Scientist: How does a nanobody grip a surface where greasy strand and helix side chains lie beside a loop of mixed polarity? That is the problem posed by this site on arsenate reductase ArsC from Methanomicrobium.

The target sequence is MPEKKKILFVCNHNAGRSKMAAAILNARYGDRYEGFSAGVNPAASVNETPIAVLKVIGIDISDEKTRNVRDYKDEYFDVAVITCSCSDDVKKSINAKFVIDQRFADPYLFSGPKEEVTAGFRKVRDAISDWVDGQFGIMKF

The starting nanobody is QVQLQESGGGLVQPGGSLRLSCAASGTTSPILVMGWYRQAPGKERELVASITIFGDTEYAESVEGRFTISRDNVKNTLYLQMNSLKPEDTAMYYCRDEATKSWGQGTQVTVSS

Predicted structure:
């Protein structure tokens, strides 16, 4: 069996961008890739909003836990995707063959009514989904 | 922010060969997926070949067996080796970074006797 490529997604809190990216990769391209996620300063838990916006597109992360990037210090990755404004020290600490910068808006910066916050998370989810499809879904002729 | 520069085009006779290059600058980050496209006068730009950072390739049926896409991940440079060229391969050739959807300026390939 061909070995799956290991892809680590990193954001600040591991409760939004990186968690959603790994979940989308695993759901859509898990035959070729294994997606992991971590945070520089992980949140205590994944809150209800990212769970809800992924559930709408058929992806369940309700049992997911946040992880610190340091939890993977002994793990090797084929690619690490940095989705936050992370320091060079963070990037150097990751054991990956390739490190890619791909920033997405921080969905936790949205505030106001619940509906507006949820809409902001959906926009970030959709941007991540498009990027993941474009990078890991091989183009067809 | 990524800048792409194609080179290596020219005038060649049918059956000849050319090697295109595309240099990527303006980033230190490796590019995951790159592709070669071409556009003949009056036609839509079409995908010719693509390659991932892992070396996985795809080719348009019209060029398979004649063209070879490759990349140098250290230099962030994309190549297209074009063999057995035909008049219908005449087009402006562009490289593209599929993540940013950035285009190069293009390099002209003309296959004519």

Colleague: It has to cover nonpolar groups without burying polar ones that lack partners. Nothing here is measured in a lab: the structures are predicted, and each effect is judged by a model's interface score. Numbering runs sequentially along each chain, without an antibody scheme, and every replacement is in the binder.

Scientist: What does I53→Y do in CDR2, where isoleucine rests on target F98?

Colleague: It is expected to reduce affinity. The variant has no reliable pose, so I can only infer that the longer ring fits poorly.

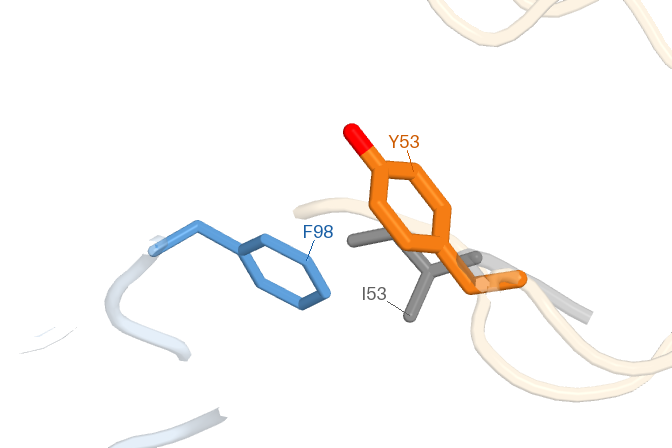
I53→Y beside target F98, with the old side chain gray, the new one orange and target residues blue. In every panel, a dashed line is a polar contact in that particular model; the discussion ignores those that don't recur across predictions.

Scientist: In CDR1, L32 sits against target V79, I100, W131 and Q135. What about L32→A?

Colleague: The modelled interface deteriorates, and the binder cannot be placed with confidence. A methyl group probably leaves this largely nonpolar pocket underfilled.

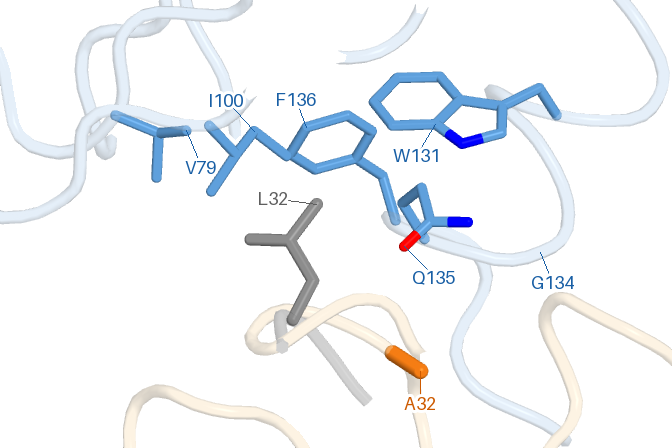
L32→A with target V79, I100, W131, G134, Q135 and F136.

Scientist: And L32→E, among those same neighbours?

Colleague: It is inferior by the score, again without a dependable pose. Burying a carboxylate with no positive partner is likely costly.

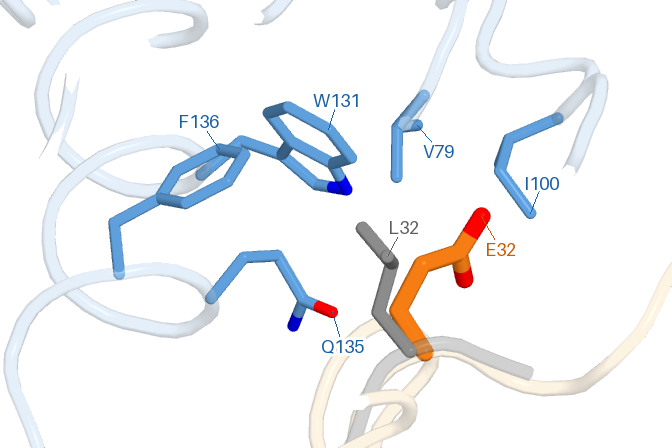
L32→E, laid onto the earlier design's pose, with target V79, I100, W131, Q135 and F136.

Scientist: How does L32→F fare in that pocket?

Colleague: Predicted affinity is essentially unchanged, so leucine stays. The ring keeps target V79, I100 and Q135 and trades W131 for F136, while binder P30 loses F98 and I100. Gains and losses may cancel.

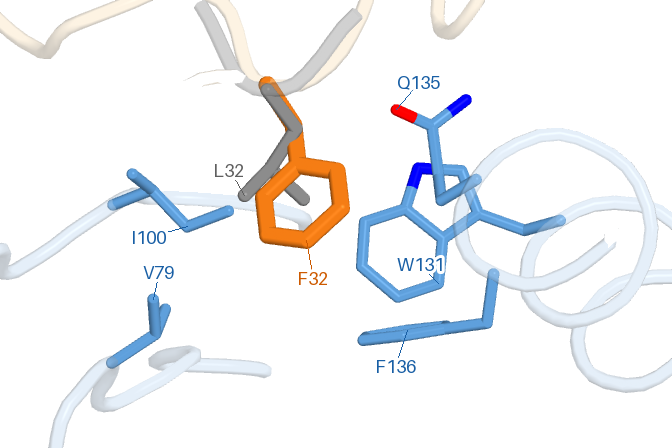
L32→F with target V79, I100, W131, Q135 and F136.

Scientist: Y59 in CDR2 only grazes target F141. What comes of Y59→N?

Colleague: The modelled interface holds about level, and tyrosine is retained. Asparagine is just as peripheral, which suggests this side chain contributes little.

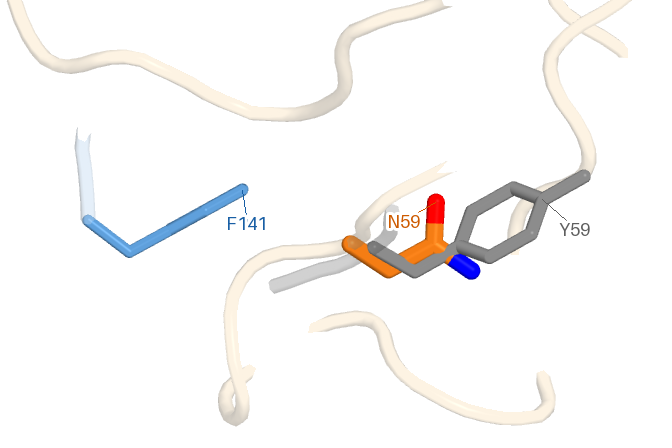
Y59→N near target F141.

Scientist: T52, also in CDR2, makes no consistent contact. What does T52→N do?

Colleague: It is expected to enhance affinity, and this variant becomes the current lead. N52 lies against target M139. The neutral amide reaches a little farther than threonine, apparently enough to meet the target's terminal loop.

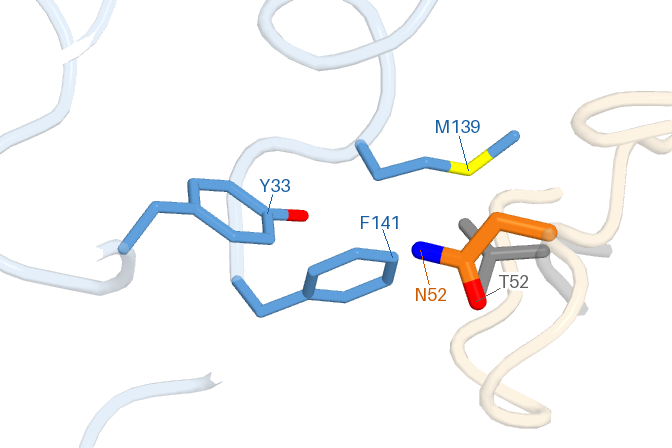
T52→N with target Y33, M139 and F141.

Scientist: With N52 in place, what about I53→A, at the contact with target F98?

Colleague: That is inferior to the current lead by the score. Alanine still touches F98, and binder F54 now does too, but binder L32 loses target W131. The smaller side chain may let the loops settle less snugly.

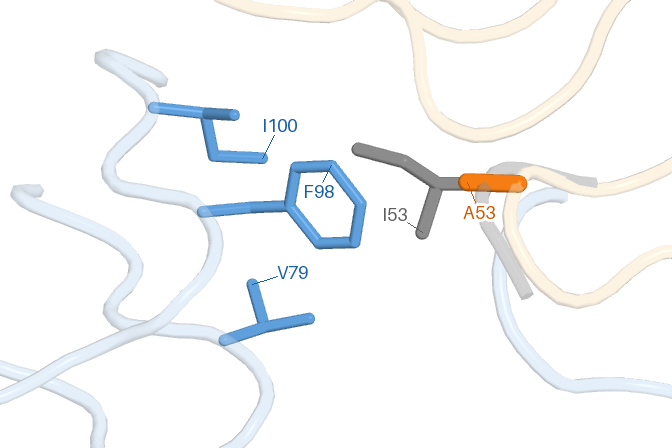
I53→A with target V79, F98 and I100.

Scientist: A99 in CDR3 brushes target Q102, W131 and Q135. How does A99→L compare?

Colleague: The modelled interface deteriorates. Leucine does pack against W131 and Q135, so the contacts leave the decline unexplained. Touching more is not always fitting better.

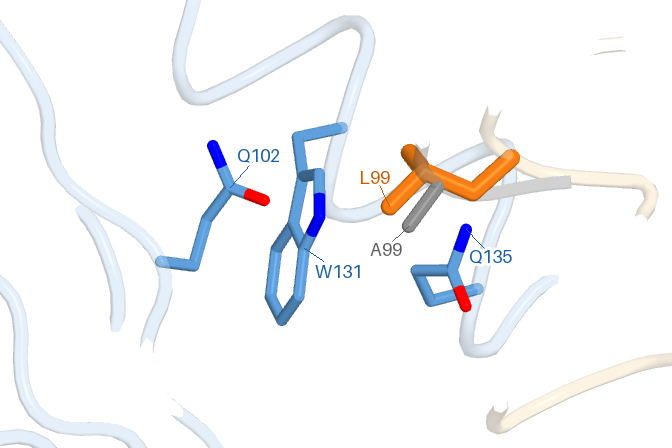
A99→L with target Q102, W131 and Q135.

Scientist: What happens with I53→W, opposite target F98?

Colleague: It is expected to reduce affinity sharply, and no trustworthy pose emerges. Taken with tyrosine and alanine, this suggests a space suited to a medium aliphatic side chain.

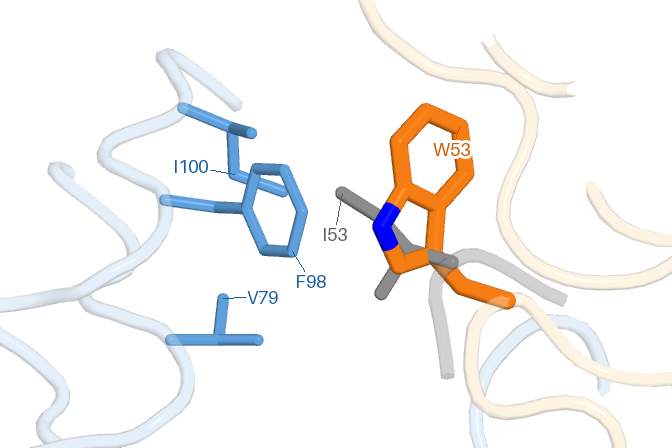
I53→W with target V79, F98 and I100.

Scientist: In the current lead, S29 of CDR1 only skims target V99, I100 and D101. What about S29→N?

Colleague: The modelled interface improves, so N29 joins N52 in the current lead. It packs against I100 and D101 and hydrogen-bonds to the D101 backbone, as serine does in the starting design. Farther off, binder E58 gains contact with target K140 and a hydrogen bond to the F141 backbone. The longer amide plausibly reaches the strand more easily.

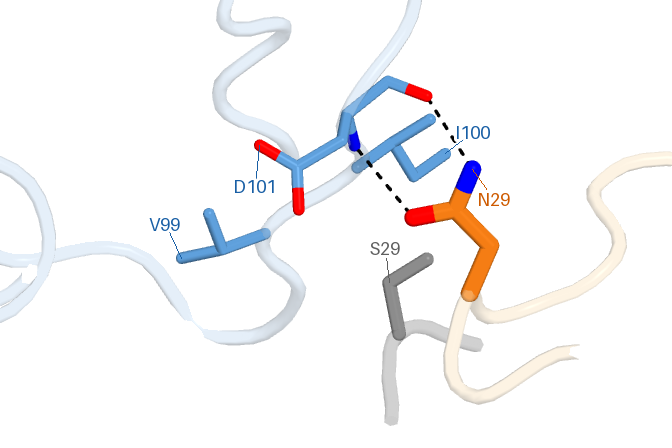
S29→N with target V99, I100 and D101.

Scientist: F54 in CDR2 lies on target K5, D78 and V79. What does F54→L do?

Colleague: By the score it is far inferior. Leucine keeps those neighbours and adds F98, and binder N52 gains a hydrogen bond to target Y33. However, binder P30, L32 and V33 lose target F98, I100 and M139, respectively. The flat ring may seat the binder in a way that supports CDR1.

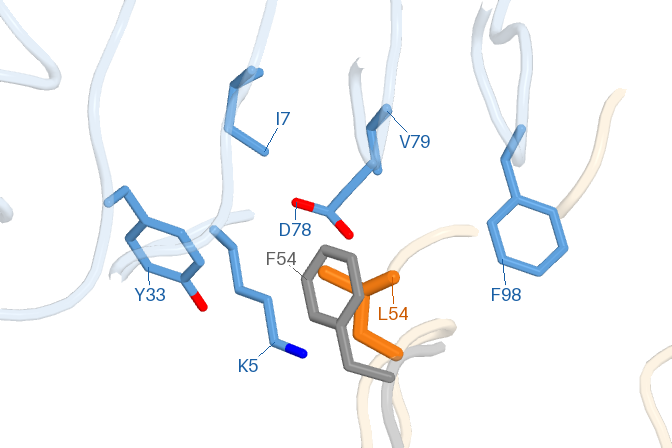
F54→L with target K5, I7, Y33, D78, V79 and F98.

Scientist: And N52→R, where asparagine touches target M139?

Colleague: The modelled interface deteriorates severely. Arginine reaches target I138 but comes close to target R32, another positive charge, and the pose shifts. Binder L47 gains M139 and F141, but binder L32 picks up F98 while losing W131 and Q135, and P30 loses I100. Repulsion and extra length are likely causes.

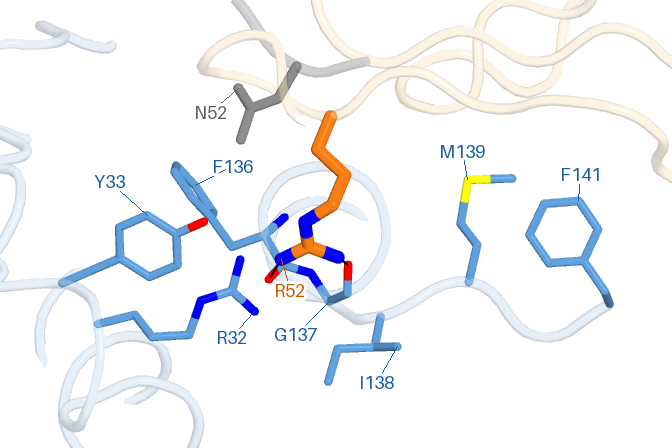
N52→R with target R32, Y33, F136, G137, I138, M139 and F141.

Scientist: D56 in CDR2 rests against target F141. How does D56→E fare?

Colleague: It is expected to reduce affinity. Glutamate forms a salt bridge with target R32, and binder L47 and A60 pick up F141, while residue 56 leaves that ring and binder E58 loses its bond to the F141 backbone. An exposed salt bridge may be worth little, since water competes for both charges.

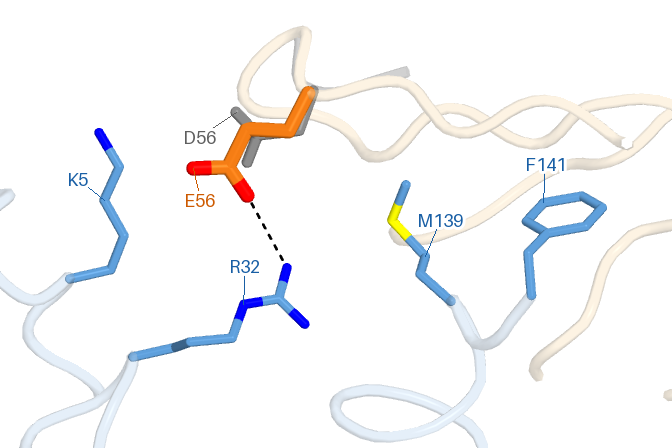
D56→E with target K5, R32, M139 and F141.

Scientist: N29 contacts target I100 and D101 and bonds to the latter's backbone. What about N29→Y?

Colleague: The variant is markedly inferior by the score. Tyrosine keeps only I100, and the hydrogen bond is gone. Binder L47 and F54 gain target F141 and Y33, respectively, but D56 loses F141 and E58 loses K140. The ring probably cannot mimic a compact amide, and the disturbance seems to spread.

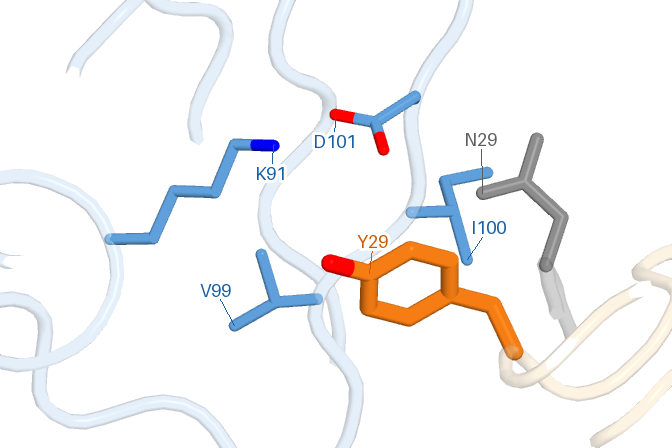
N29→Y with target K91, V99, I100 and D101.

Scientist: L32 now touches target I100, W131, Q135 and F136. What does L32→Y do?

Colleague: It is expected to reduce affinity greatly. Tyrosine hydrogen-bonds to target Y33 and swaps W131 for V79. Binder P30 loses I100 and D56 loses F141, although L47 gains F141 and F54 gains F98. Since phenylalanine is tolerated, albeit in the starting design, the hydroxyl is the likely burden, perhaps pushing the binder out of position.

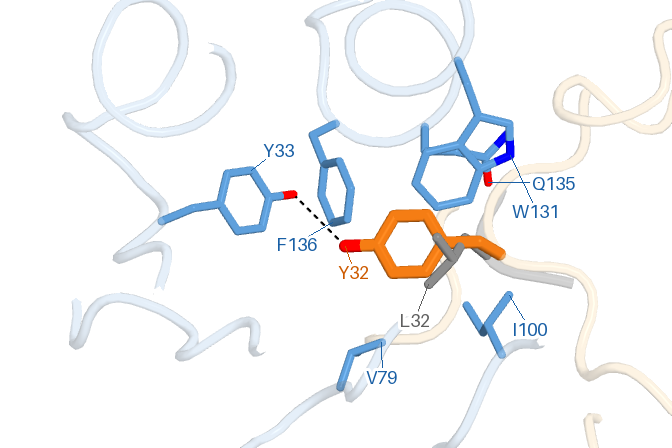
L32→Y with target Y33, V79, I100, W131, Q135 and F136.

Scientist: S50 in CDR2 touches target M139. What comes of S50→R?

Colleague: The modelled interface improves, and the current lead now carries R50 with N29 and N52. Arginine spans target I138 and M139, and binder F54 gains target Y33, though E58 gives up its bond to the F141 backbone. No salt bridge appears, so the benefit probably comes from the long side chain covering nonpolar surface.

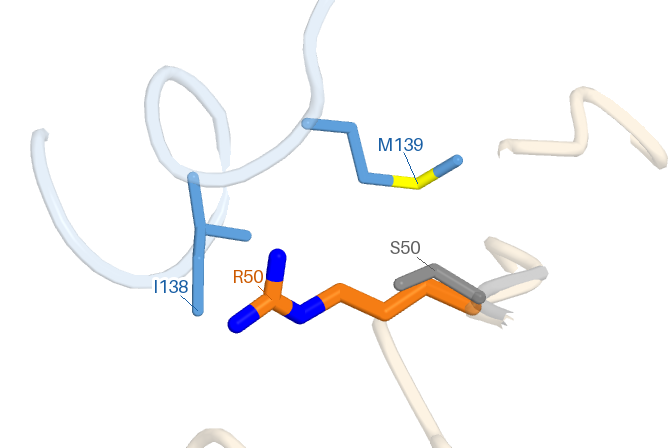
S50→R with target I138 and M139.

Scientist: E58 in CDR2 lies on target M139 and hydrogen-bonds to the K140 backbone. How about E58→W?

Colleague: It is inferior by the score. Tryptophan leans on K140 without that bond, and both it and binder V33 are out of contact with M139. Bulk seems a poor substitute for a polar hold on the loop.

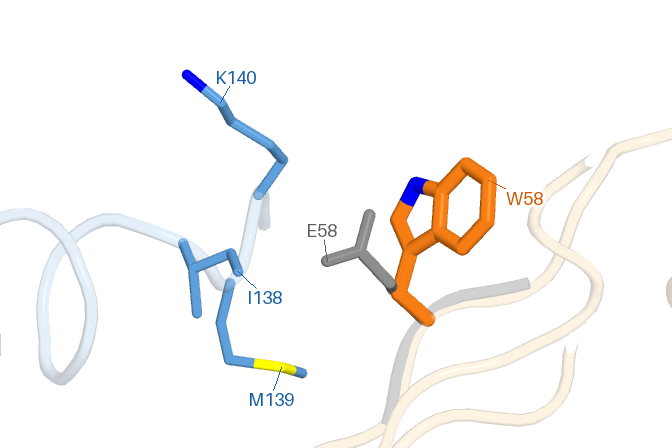
E58→W with target I138, M139 and K140.

Scientist: And L32→V, where leucine contacts target V79, I100, W131, Q135 and F136?

Colleague: That is expected to reduce affinity. Valine retains only Q135. It is nonpolar too, but evidently too short to reach into the pocket.

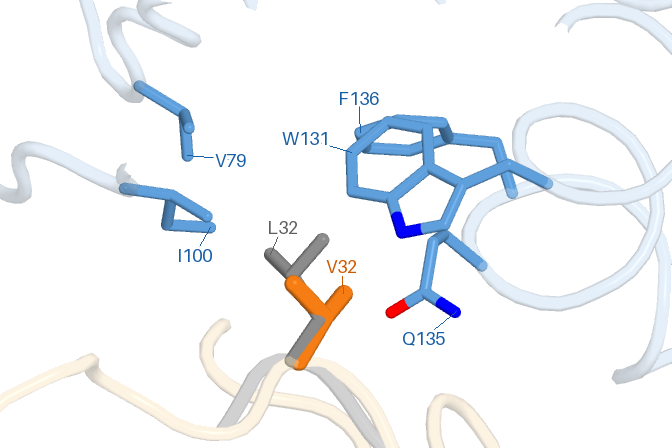
L32→V with target V79, I100, W131, Q135 and F136.

Scientist: Which design comes out best overall?

Colleague: The one with S29→N + S50→R + T52→N. It is far superior to the start by the score, and its interface is predicted with confidence.

Its sequence is QVQLQESGGGLVQPGGSLRLSCAASGTTNPILVMGWYRQAPGKERELVARINIFGDTEYAESVEGRFTISRDNVKNTLYLQMNSLKPEDTAMYYCRDEATKSWGQGTQVTVSS

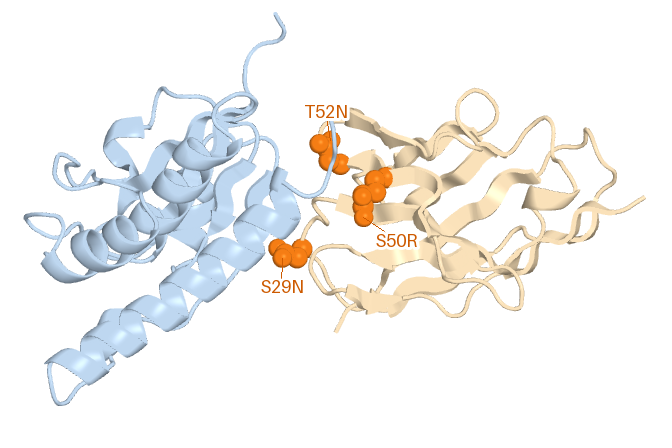
The whole final complex, with the target pale blue, the binder pale orange and side chains that differ from the start as orange spheres.

Scientist: So what does this target want from a binder?

Colleague: The predictions favor a closely fitted nonpolar core. Binder L32 fills the pocket of target V79, I100, W131, Q135 and F136, with only phenylalanine matching it among the alternatives. Binder P30 and I53 cover target F98, with 53 best as a medium aliphatic residue, and an aromatic ring at 54 lies across target K5, Y33 and V79.

Around that core, they favor a compact amide at binder 29 for the target's D101 backbone and another at 52 beside M139. Arginine at 50 covers target I138 and M139, aspartate at 56 meets F141, and glutamate at 58 holds the K140 backbone.

They disfavor short, charged or hydroxyl-bearing side chains at 32, alanine or large rings at 53, and leucine at 54 or 99. The same goes for bulky aromatics at 29 and 58, a longer acid at 56, and a positive charge at 52, near target R32. A new hydrogen bond or salt bridge is not expected to enhance affinity when the surrounding fit suffers.